Editing a nanobody against a Frankia CATRA-associated protein

The target is the CATRA-Associated Small Protein domain-containing protein from Frankia, possibly just one domain of it.

Target sequence: MHFGGGMIDEQIREEALDVLHSALDWETTPGIWSRVSRTLQSLQLAVDAEDSGAVKELTRVLEDLRLDSGRGNDAGKDSGTKATGVVRERLTDTIHKLGK

Starting nanobody, numbered sequentially rather than by an antibody scheme: QVQLVESGGGLVQAGDSLRLSCAASGRRVFLLITAWFRQAPGKEREFVAAITLIGGSTYYADSVRGRFTISKDNAKNTVNLRMNSLKSEDTAIYYCAADEEFDDDRYYYESAYAYWGQGTQVTVSS

Modelled complex:
């Protein structure tokens, strides 16, 4: 049964948006942000392709990256920053692409 | 980091069908393409089939087109190769390979793939 309006499963969309909104507040290293940026590129492709399975898997990858960012801050609490530049732009673009 | 494990190989008769599975495990990584390669005795390893994990585009070597089907199962995080109408010349070790990047001019080369499984034997008796 097809739902009007969207081709991506609603629960999968909501879970992705939850993680993306939380990512606006992550503080982590340039290496992790680079991985996040690559993951967001793939996520945008998955949304364009209306591929719910890929969106779900890419959301899981983002959650894994969040967990790793916490571990990278042990020895230096000051080493993490919020997303800036291209990464922040990609993050907000992805939120808009999924949400509204 | 990333591990690929093939399963489903075995001994079958010509004309039979067989399904291979490639299970991927790894954190922090999304594999954008998964492929199957095979190596028959005394031959170089050759491309069999590939699938992109976004959009589901599939690619096949001419020797298997129409007989083999590659597909993905997102729930199990596996890529499967259904092999129908098997012939003795399909006898080979089948390897799963994957990469974070896809290039539609390079997907048939071994060098396009960073991650490799250990292989599973398929033997087709006549």
């Amino acid at each position: 049964m097809h739902f009007g309006g969207g081709m991506i499963d609603e629960q999968i969309r909501e879970e992705a948006l939850d993680v993306l909104h939380s990512a606006l507040d992550w503080e982590t290293t340039p290496g992790i942000w680079s991985r996040v940026s690559r993951t967001l590129q793939s996520l945008q492709l998955a949304v364009d392709a209306e591929d719910s399975g890929a969106v779900k898997e890419l959301t899981r990858v983002l959650e894994d990256l969040r967990l790793d960012s916490g571990r990278g801050n042990d020895a230096g609490k000051d080493s993490g920053t919020k997303a800036t530049g291209v990464v922040r732009e990609r993050l907000t673009d992805t939120i808009h692409k999924l949400g509204k | 980091q990333v591990q690929l494990v093939e399963s489903g190989g075995g001994l079958v008769q010509a004309g039979d069908s067989l399904r291979l599975s490639c299970a991927a495990s790894g954190r922090r990584v999304f594999l954008l393409i998964t492929a199957w390669f095979r190596q028959a005795p005394g031959k170089e390893r050759e491309f069999v089939a590939a699938i992109t994990l976004i959009g589901g585009s599939t690619y096949y070597a001419d020797s298997v087109r129409g007989r083999f089907t590659i597909s993905k199962d997102n729930a199990k995080n596996t890529v499967n190769l259904r092999m129908n109408s098997l012939k003795s010349e399909d006898t080979a070790i089948y390897y799963c390979a994957a990469d974070e990047e896809f290039d539609d001019d390079r997907y048939y080369y071994e060098s396009a793939y960073a991650y490799w499984g250990q292989g599973t034997q398929v033997t087709v008796s006549s």

All structures and binding outcomes here are computed predictions, not measurements.

What happens with isoleucine in place of Arg27 and tryptophan in place of Phe30? Both sit in the nanobody's CDR1 loop. Arg27 forms a salt bridge with target Asp64, and Phe30 rests against target Glu57 and Leu58.

Prediction: A large loss, with no reliable placement on the target. Removing a charge pair or enlarging the ring could each be responsible. The starting nanobody remains the template, the design on which edits are made and against which they are judged.

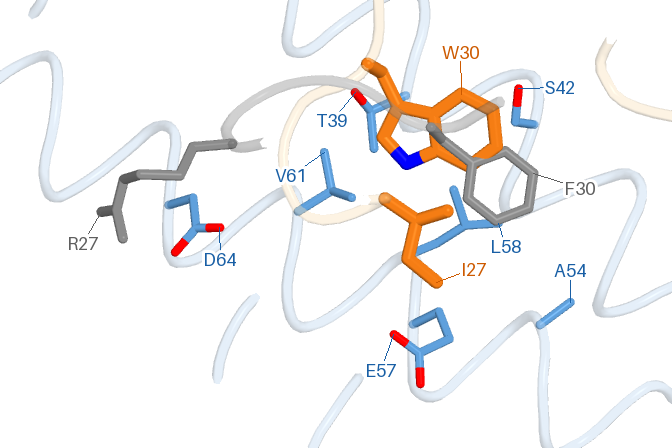
Isoleucine at 27 and tryptophan at 30 near target Glu57, Leu58 and Asp64, with old side chains gray, new ones orange and target residues blue. These views use one predicted model apiece and draw its polar contacts as dashes; the text goes by what most predictions agree on, which may be fewer bonds.

What about alanine in place of Gly26? This CDR1 glycine has no consistent contact with the target.

Prediction: Computed binding goes up, and Ala26 enters the template. Its backbone hydrogen-bonds to target Arg60, while the nanobody's Arg27 switches its salt bridge from Asp64 to Asp68. Alanine is less flexible than glycine and may steady the loop.

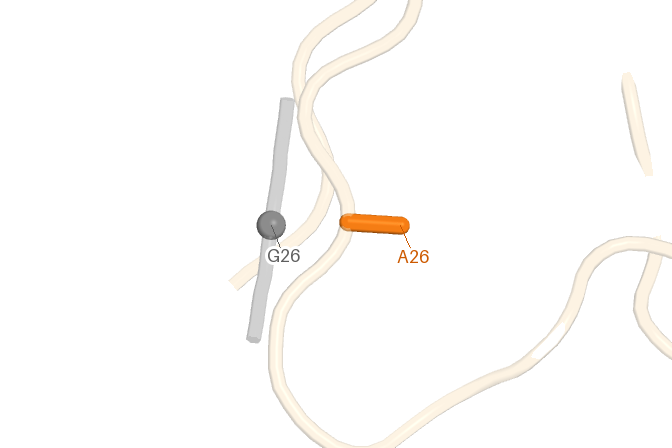
Alanine in place of Gly26, with no target residue close enough to draw.

How does glutamine in place of Leu53 fare? The leucine, in CDR2, only grazes target Asp51 and Ala54.

Prediction: The design is about level with the template, so the edit is set aside. Glutamine just brushes Asp51, and a position this peripheral may accept greasy and polar side chains alike.

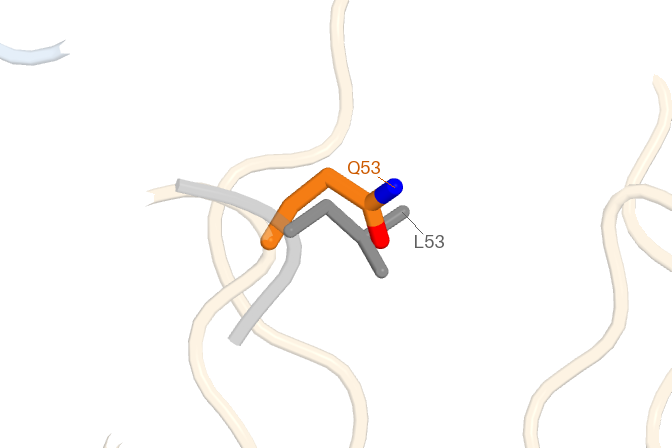
Glutamine in place of Leu53, with no target residue in drawing range.

What follows from leucine in place of Phe30 and histidine in place of Leu32? In CDR1, Phe30 lies against target Glu57 and Leu58, while Leu32 lightly touches target Ser42.

Prediction: Computed binding drops sharply, and the template stands. The complex has no dependable arrangement. Leucine may fill the ring's space poorly, or the more polar histidine may disturb the loop.

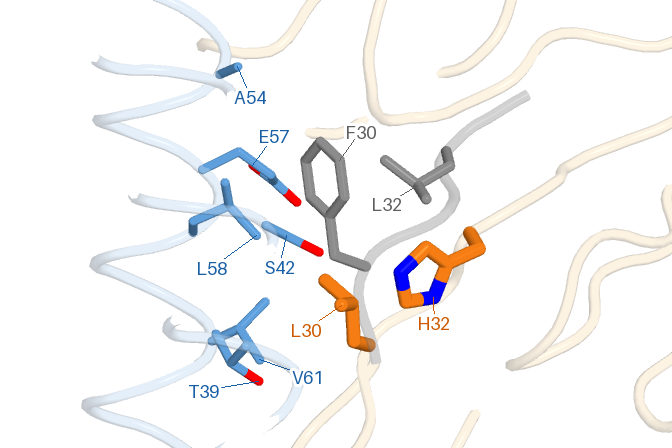
Leucine at 30 and histidine at 32, with target residues including Ser42, Glu57 and Leu58.

What does threonine in place of Arg28 do? This CDR1 arginine lies along target Leu65 and Asp68, salt-bridges to Asp68, and hydrogen-bonds through its backbone to target Arg35.

Prediction: The design is superior by the score and becomes the template. Threonine nestles against Asp64 and Leu65, and the nanobody's Arg27 regains its bridge to Asp64. Elsewhere, nanobody Gly55 loses a backbone hydrogen bond to target Asp51, and framework Asn74 loses contact with target Gly53. A short side chain may let CDR1 sit better against the helix, outweighing those losses and the arginine's bonds.

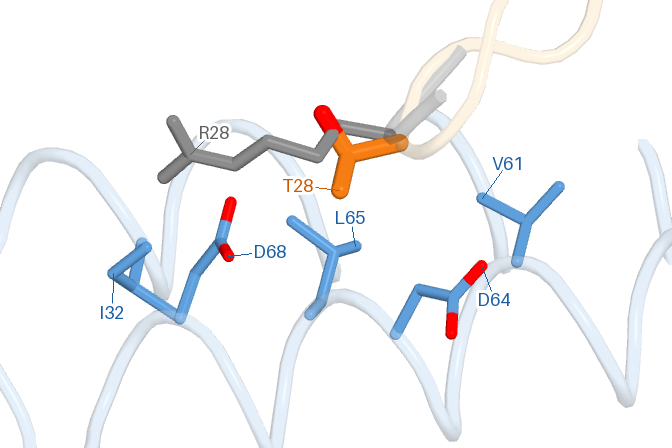
Threonine in place of Arg28, near target Asp64, Leu65 and Asp68.

How about glutamine in place of Thr28 and methionine in place of Val29? Thr28 sits against target Asp64 and Leu65, and its CDR1 neighbor Val29 skims target Arg35 and Val61.

Prediction: The design is far inferior by the score and is dropped. Yet Gln28 keeps threonine's contacts and adds hydrogen bonds to Asp68 and, through its backbone, Arg35. Met29 stays marginal, and nanobody Gly55 recovers its bond to Asp51. These contacts do not explain the loss, and neither edit can be singled out.

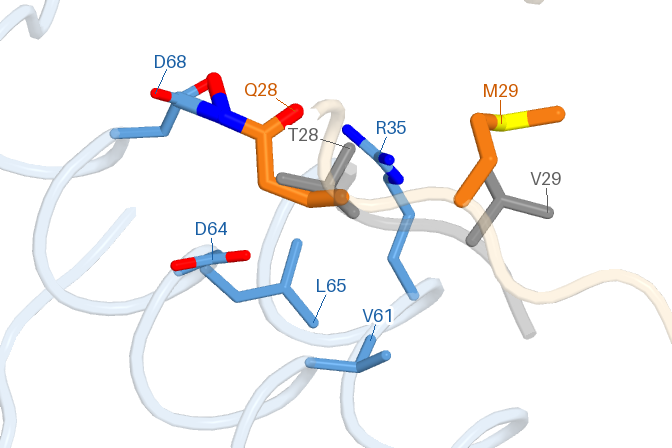
Glutamine at 28 and methionine at 29, near target Arg35, Val61, Asp64, Leu65 and Asp68.

What comes of glutamate in place of Arg27? In the template, this arginine bridges to target Asp64 and Asp68, and its backbone hydrogen-bonds to target Arg60.

Prediction: A large loss, so Arg27 stays. Glutamate makes only faint contact with Arg60 and Asp64. The salt bridges are gone, and the acidic patch probably repels the new negative charge.

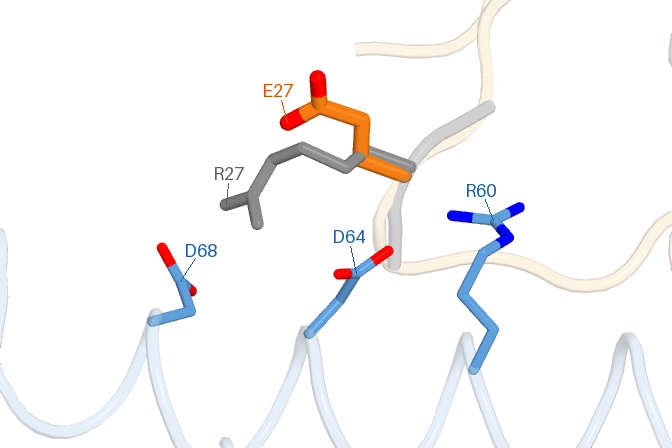
Glutamate in place of Arg27, beside target Arg60, Asp64 and Asp68.

What if leucine in place of Phe30 is paired with phenylalanine in place of Ile54? Phe30 now meets target Ser42, Glu57 and Leu58. Ile54, in CDR2, rests on target Ser42, Leu45 and Ala46.

Prediction: Computed binding falls steeply, with no trustworthy binding position, and neither edit is kept. Both residues remain hydrophobic, so shape may be the problem at either site or both.

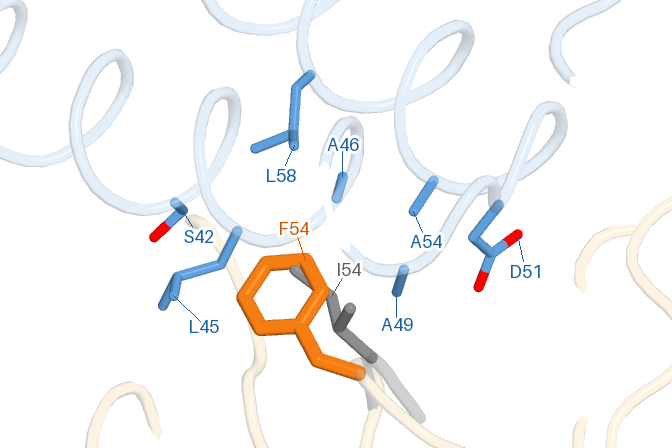
Phenylalanine in place of Ile54, near target Ser42, Leu45 and Ala46.

Does isoleucine in place of Val29 make a difference? The valine has only glancing contact with target Arg35 and Val61.

Prediction: There is little change, and the template keeps valine. Isoleucine touches the same residues just as lightly, and nanobody Gly55 regains its backbone bond to target Asp51. The two branched, nonpolar side chains appear interchangeable here.

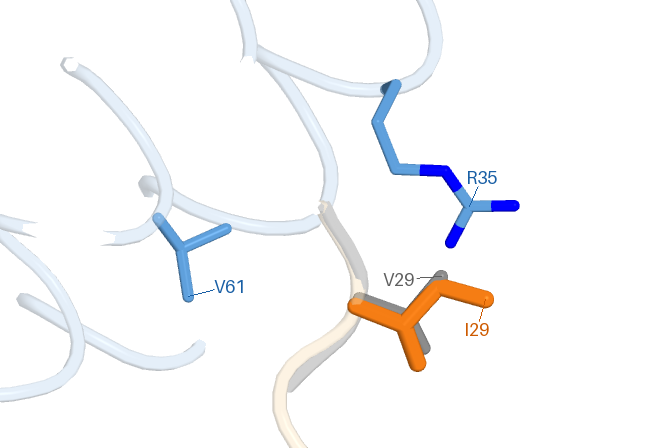
Isoleucine in place of Val29, beside target Arg35 and Val61.

And aspartate in place of Val29? This puts a charge where valine grazes target Arg35 and Val61.

Prediction: The result is a heavy loss, with no settled placement, and valine stays. Since isoleucine is tolerated, the position may need a compact nonpolar side chain to support the loop, despite its slight contact with the target.

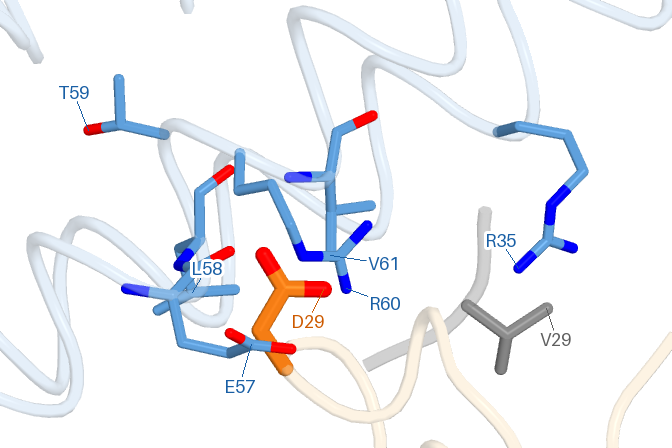
Aspartate in place of Val29, laid onto the earlier design's pose near target Arg35, Glu57 and Val61.

How do methionine in place of Ile54 and arginine in place of Gly55 fare? In CDR2, Ile54 covers target Ser42, Leu45 and Ala46, while Gly55 just reaches target Asp51.

Prediction: The pair is far inferior by the score and is discarded. No convincing complex emerges. Flexible methionine may fit less snugly than isoleucine, or the loop may need glycine's backbone freedom.

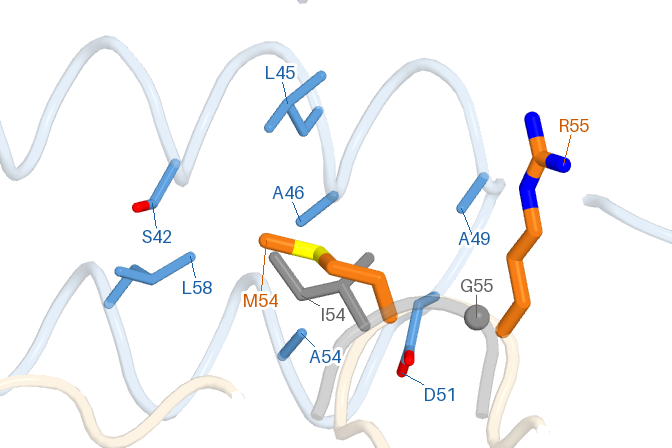
Methionine at 54 and arginine at 55, near target Ser42, Leu45, Ala46 and Asp51.

What about glutamate in place of Ala26 and lysine in place of Ile54? Ala26 has no lasting target contact in this template, whereas Ile54 sits on target Ser42, Leu45 and Ala46.

Prediction: Computed binding goes far down, the placement is unreliable, and the template holds. Burying lysine's charge on a mostly nonpolar patch would be costly, though the glutamate may also contribute.

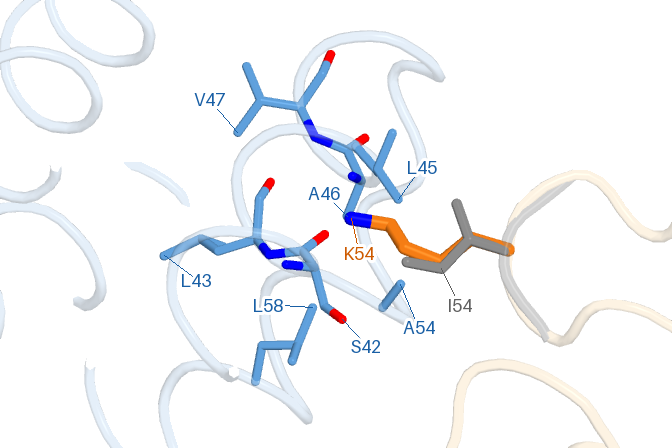
Lysine in place of Ile54, laid onto the earlier design's pose near target Ser42, Leu45 and Ala46.

What happens with valine in place of Thr34 and glutamine in place of Leu53? Thr34, in CDR1, makes no regular target contact, and Leu53 brushes target Asp51.

Prediction: A gain, and both edits join the template. Val34 is still out of contact, Gln53 skims target Asp51 and Ala54, and nanobody Gly55 regains its backbone bond to Asp51. Glutamine alone was neutral on an earlier template, which hints that valine helps, perhaps through packing inside the nanobody. Valine is never tried alone, however, so the credit belongs to the pair.

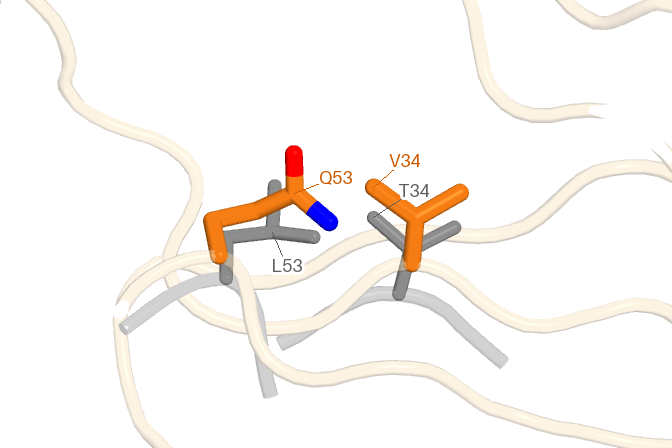
Valine at 34 and glutamine at 53, with no target residue near enough to show.

What does proline in place of Leu32 do? This CDR1 leucine now lightly touches target Leu45.

Prediction: Computed binding goes down, so leucine is retained. Proline has no stable target contact, and Glu100 in the nanobody's CDR3 no longer lies snugly against target Arg38. Proline's constrained backbone may shift the neighboring loops.

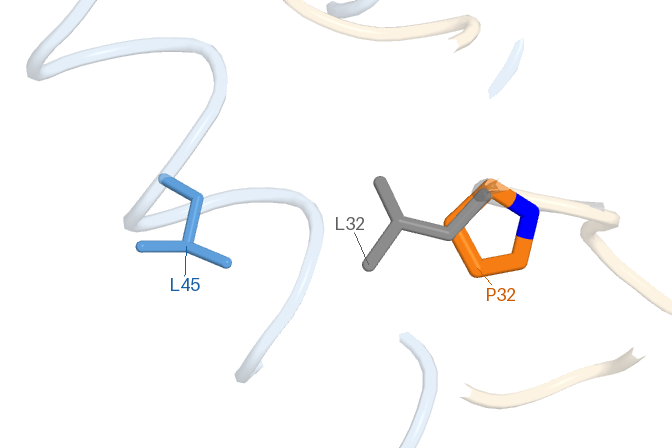
Proline in place of Leu32, with target Leu45.

How does arginine in place of Thr28 fare alongside valine in place of Ile33? Thr28 rests against target Asp64 and Leu65, while Ile33, also in CDR1, has no persistent target contact.

Prediction: The design is inferior by the score and is not kept. Arg28 lies along Leu65 and bridges to Asp68, and Val33 stays out of contact. The nanobody's Arg27 moves away from the like charge of target Arg71 but loses its backbone bond to Arg60, which suggests a shifted loop.

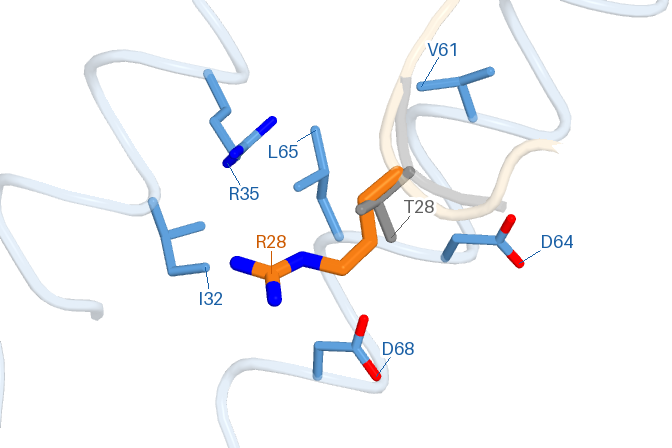
Arginine in place of Thr28, near target Asp64, Leu65 and Asp68.

What about arginine in place of Thr28 by itself? Again, the threonine starts against target Asp64 and Leu65.

Prediction: A large loss, and Thr28 remains. Arginine again bridges to Asp68, but nanobody Arg27 loses its backbone bond to Arg60, and nanobody Glu100 loses its close fit against target Arg38. The long side chain seems to buy its salt bridge at the expense of the overall fit. Val33 apparently softened the loss in the previous design, for reasons that are unclear.

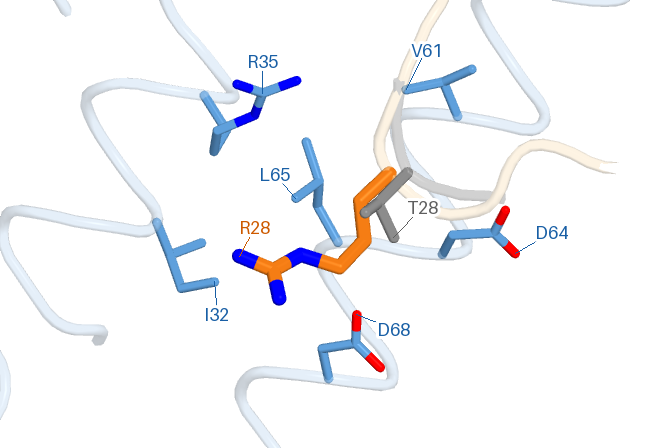
Arginine alone in place of Thr28, with target Arg35, Asp64, Leu65 and Asp68.

What follows from lysine in place of Arg27 and tyrosine in place of Gln53? Arg27 bridges to target Asp64 and Asp68, bonds through its backbone to Arg60, and sits near Arg71. Gln53 grazes target Asp51 and Ala54.

Prediction: Computed binding goes down, and the template is unchanged. Lys27 only brushes Asp64, and Tyr53 only brushes Asp51. The missing salt bridges suggest that lysine cannot stand in for arginine's broad, forked tip, although tyrosine may share the blame.

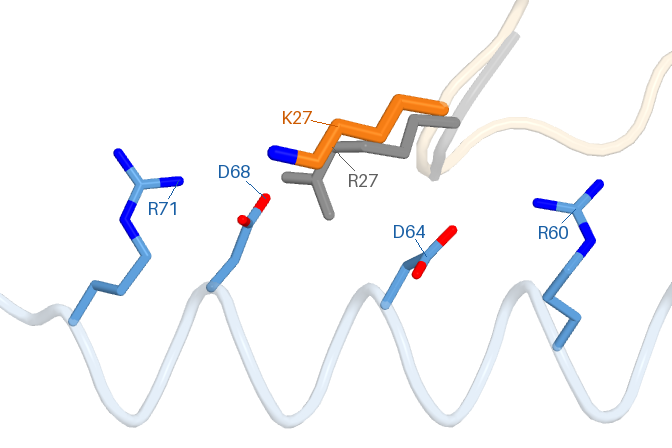
Lysine in place of Arg27, near target Arg60, Asp64, Asp68 and Arg71.

The best design overall carries alanine in place of Gly26, threonine in place of Arg28, valine in place of Thr34 and glutamine in place of Leu53. It shows a large predicted gain over the start, and its interface is modelled with confidence.

Final sequence: QVQLVESGGGLVQAGDSLRLSCAASARTVFLLIVAWFRQAPGKEREFVAAITQIGGSTYYADSVRGRFTISKDNAKNTVNLRMNSLKSEDTAIYYCAADEEFDDDRYYYESAYAYWGQGTQVTVSS

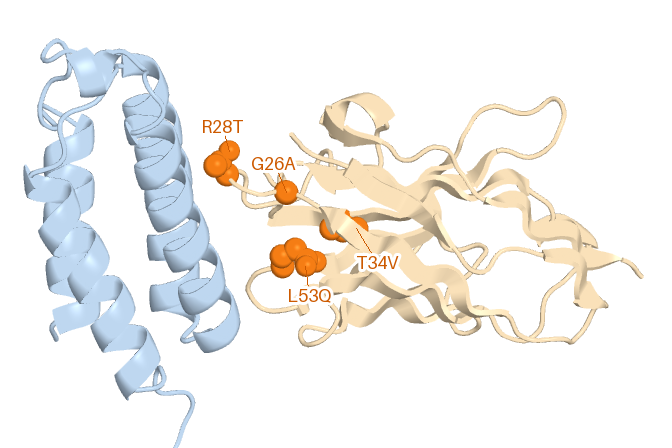
The final complex, with the target pale blue, the nanobody pale orange and the side chains that differ from the start as orange spheres.

For this largely helical target surface, the predictions favor arginine at nanobody position 27, pairing with target Asp64 and Asp68, beside a short threonine at 28 that fits against Asp64 and Leu65. Nanobody Phe30 supplies a ring against target Ser42, Glu57 and Leu58, and nanobody Ile54 a branched nonpolar side chain against Ser42, Leu45 and Ala46. Every design replacing either one shows a large predicted loss, though always with a second edit present.

The nanobody's Gly55 offers a backbone hydrogen bond to target Asp51. In CDR3, where no edits are tried, Glu100 pairs with target Arg35 and Arg38, and Glu101 with Arg38. Around these contacts, the predictions favor alanine at nanobody position 26, valine or isoleucine at 29, and Val34 together with Gln53. They disfavor an acidic side chain at 27 or 29, proline at 32, and arginine at 28, even though it makes a salt bridge.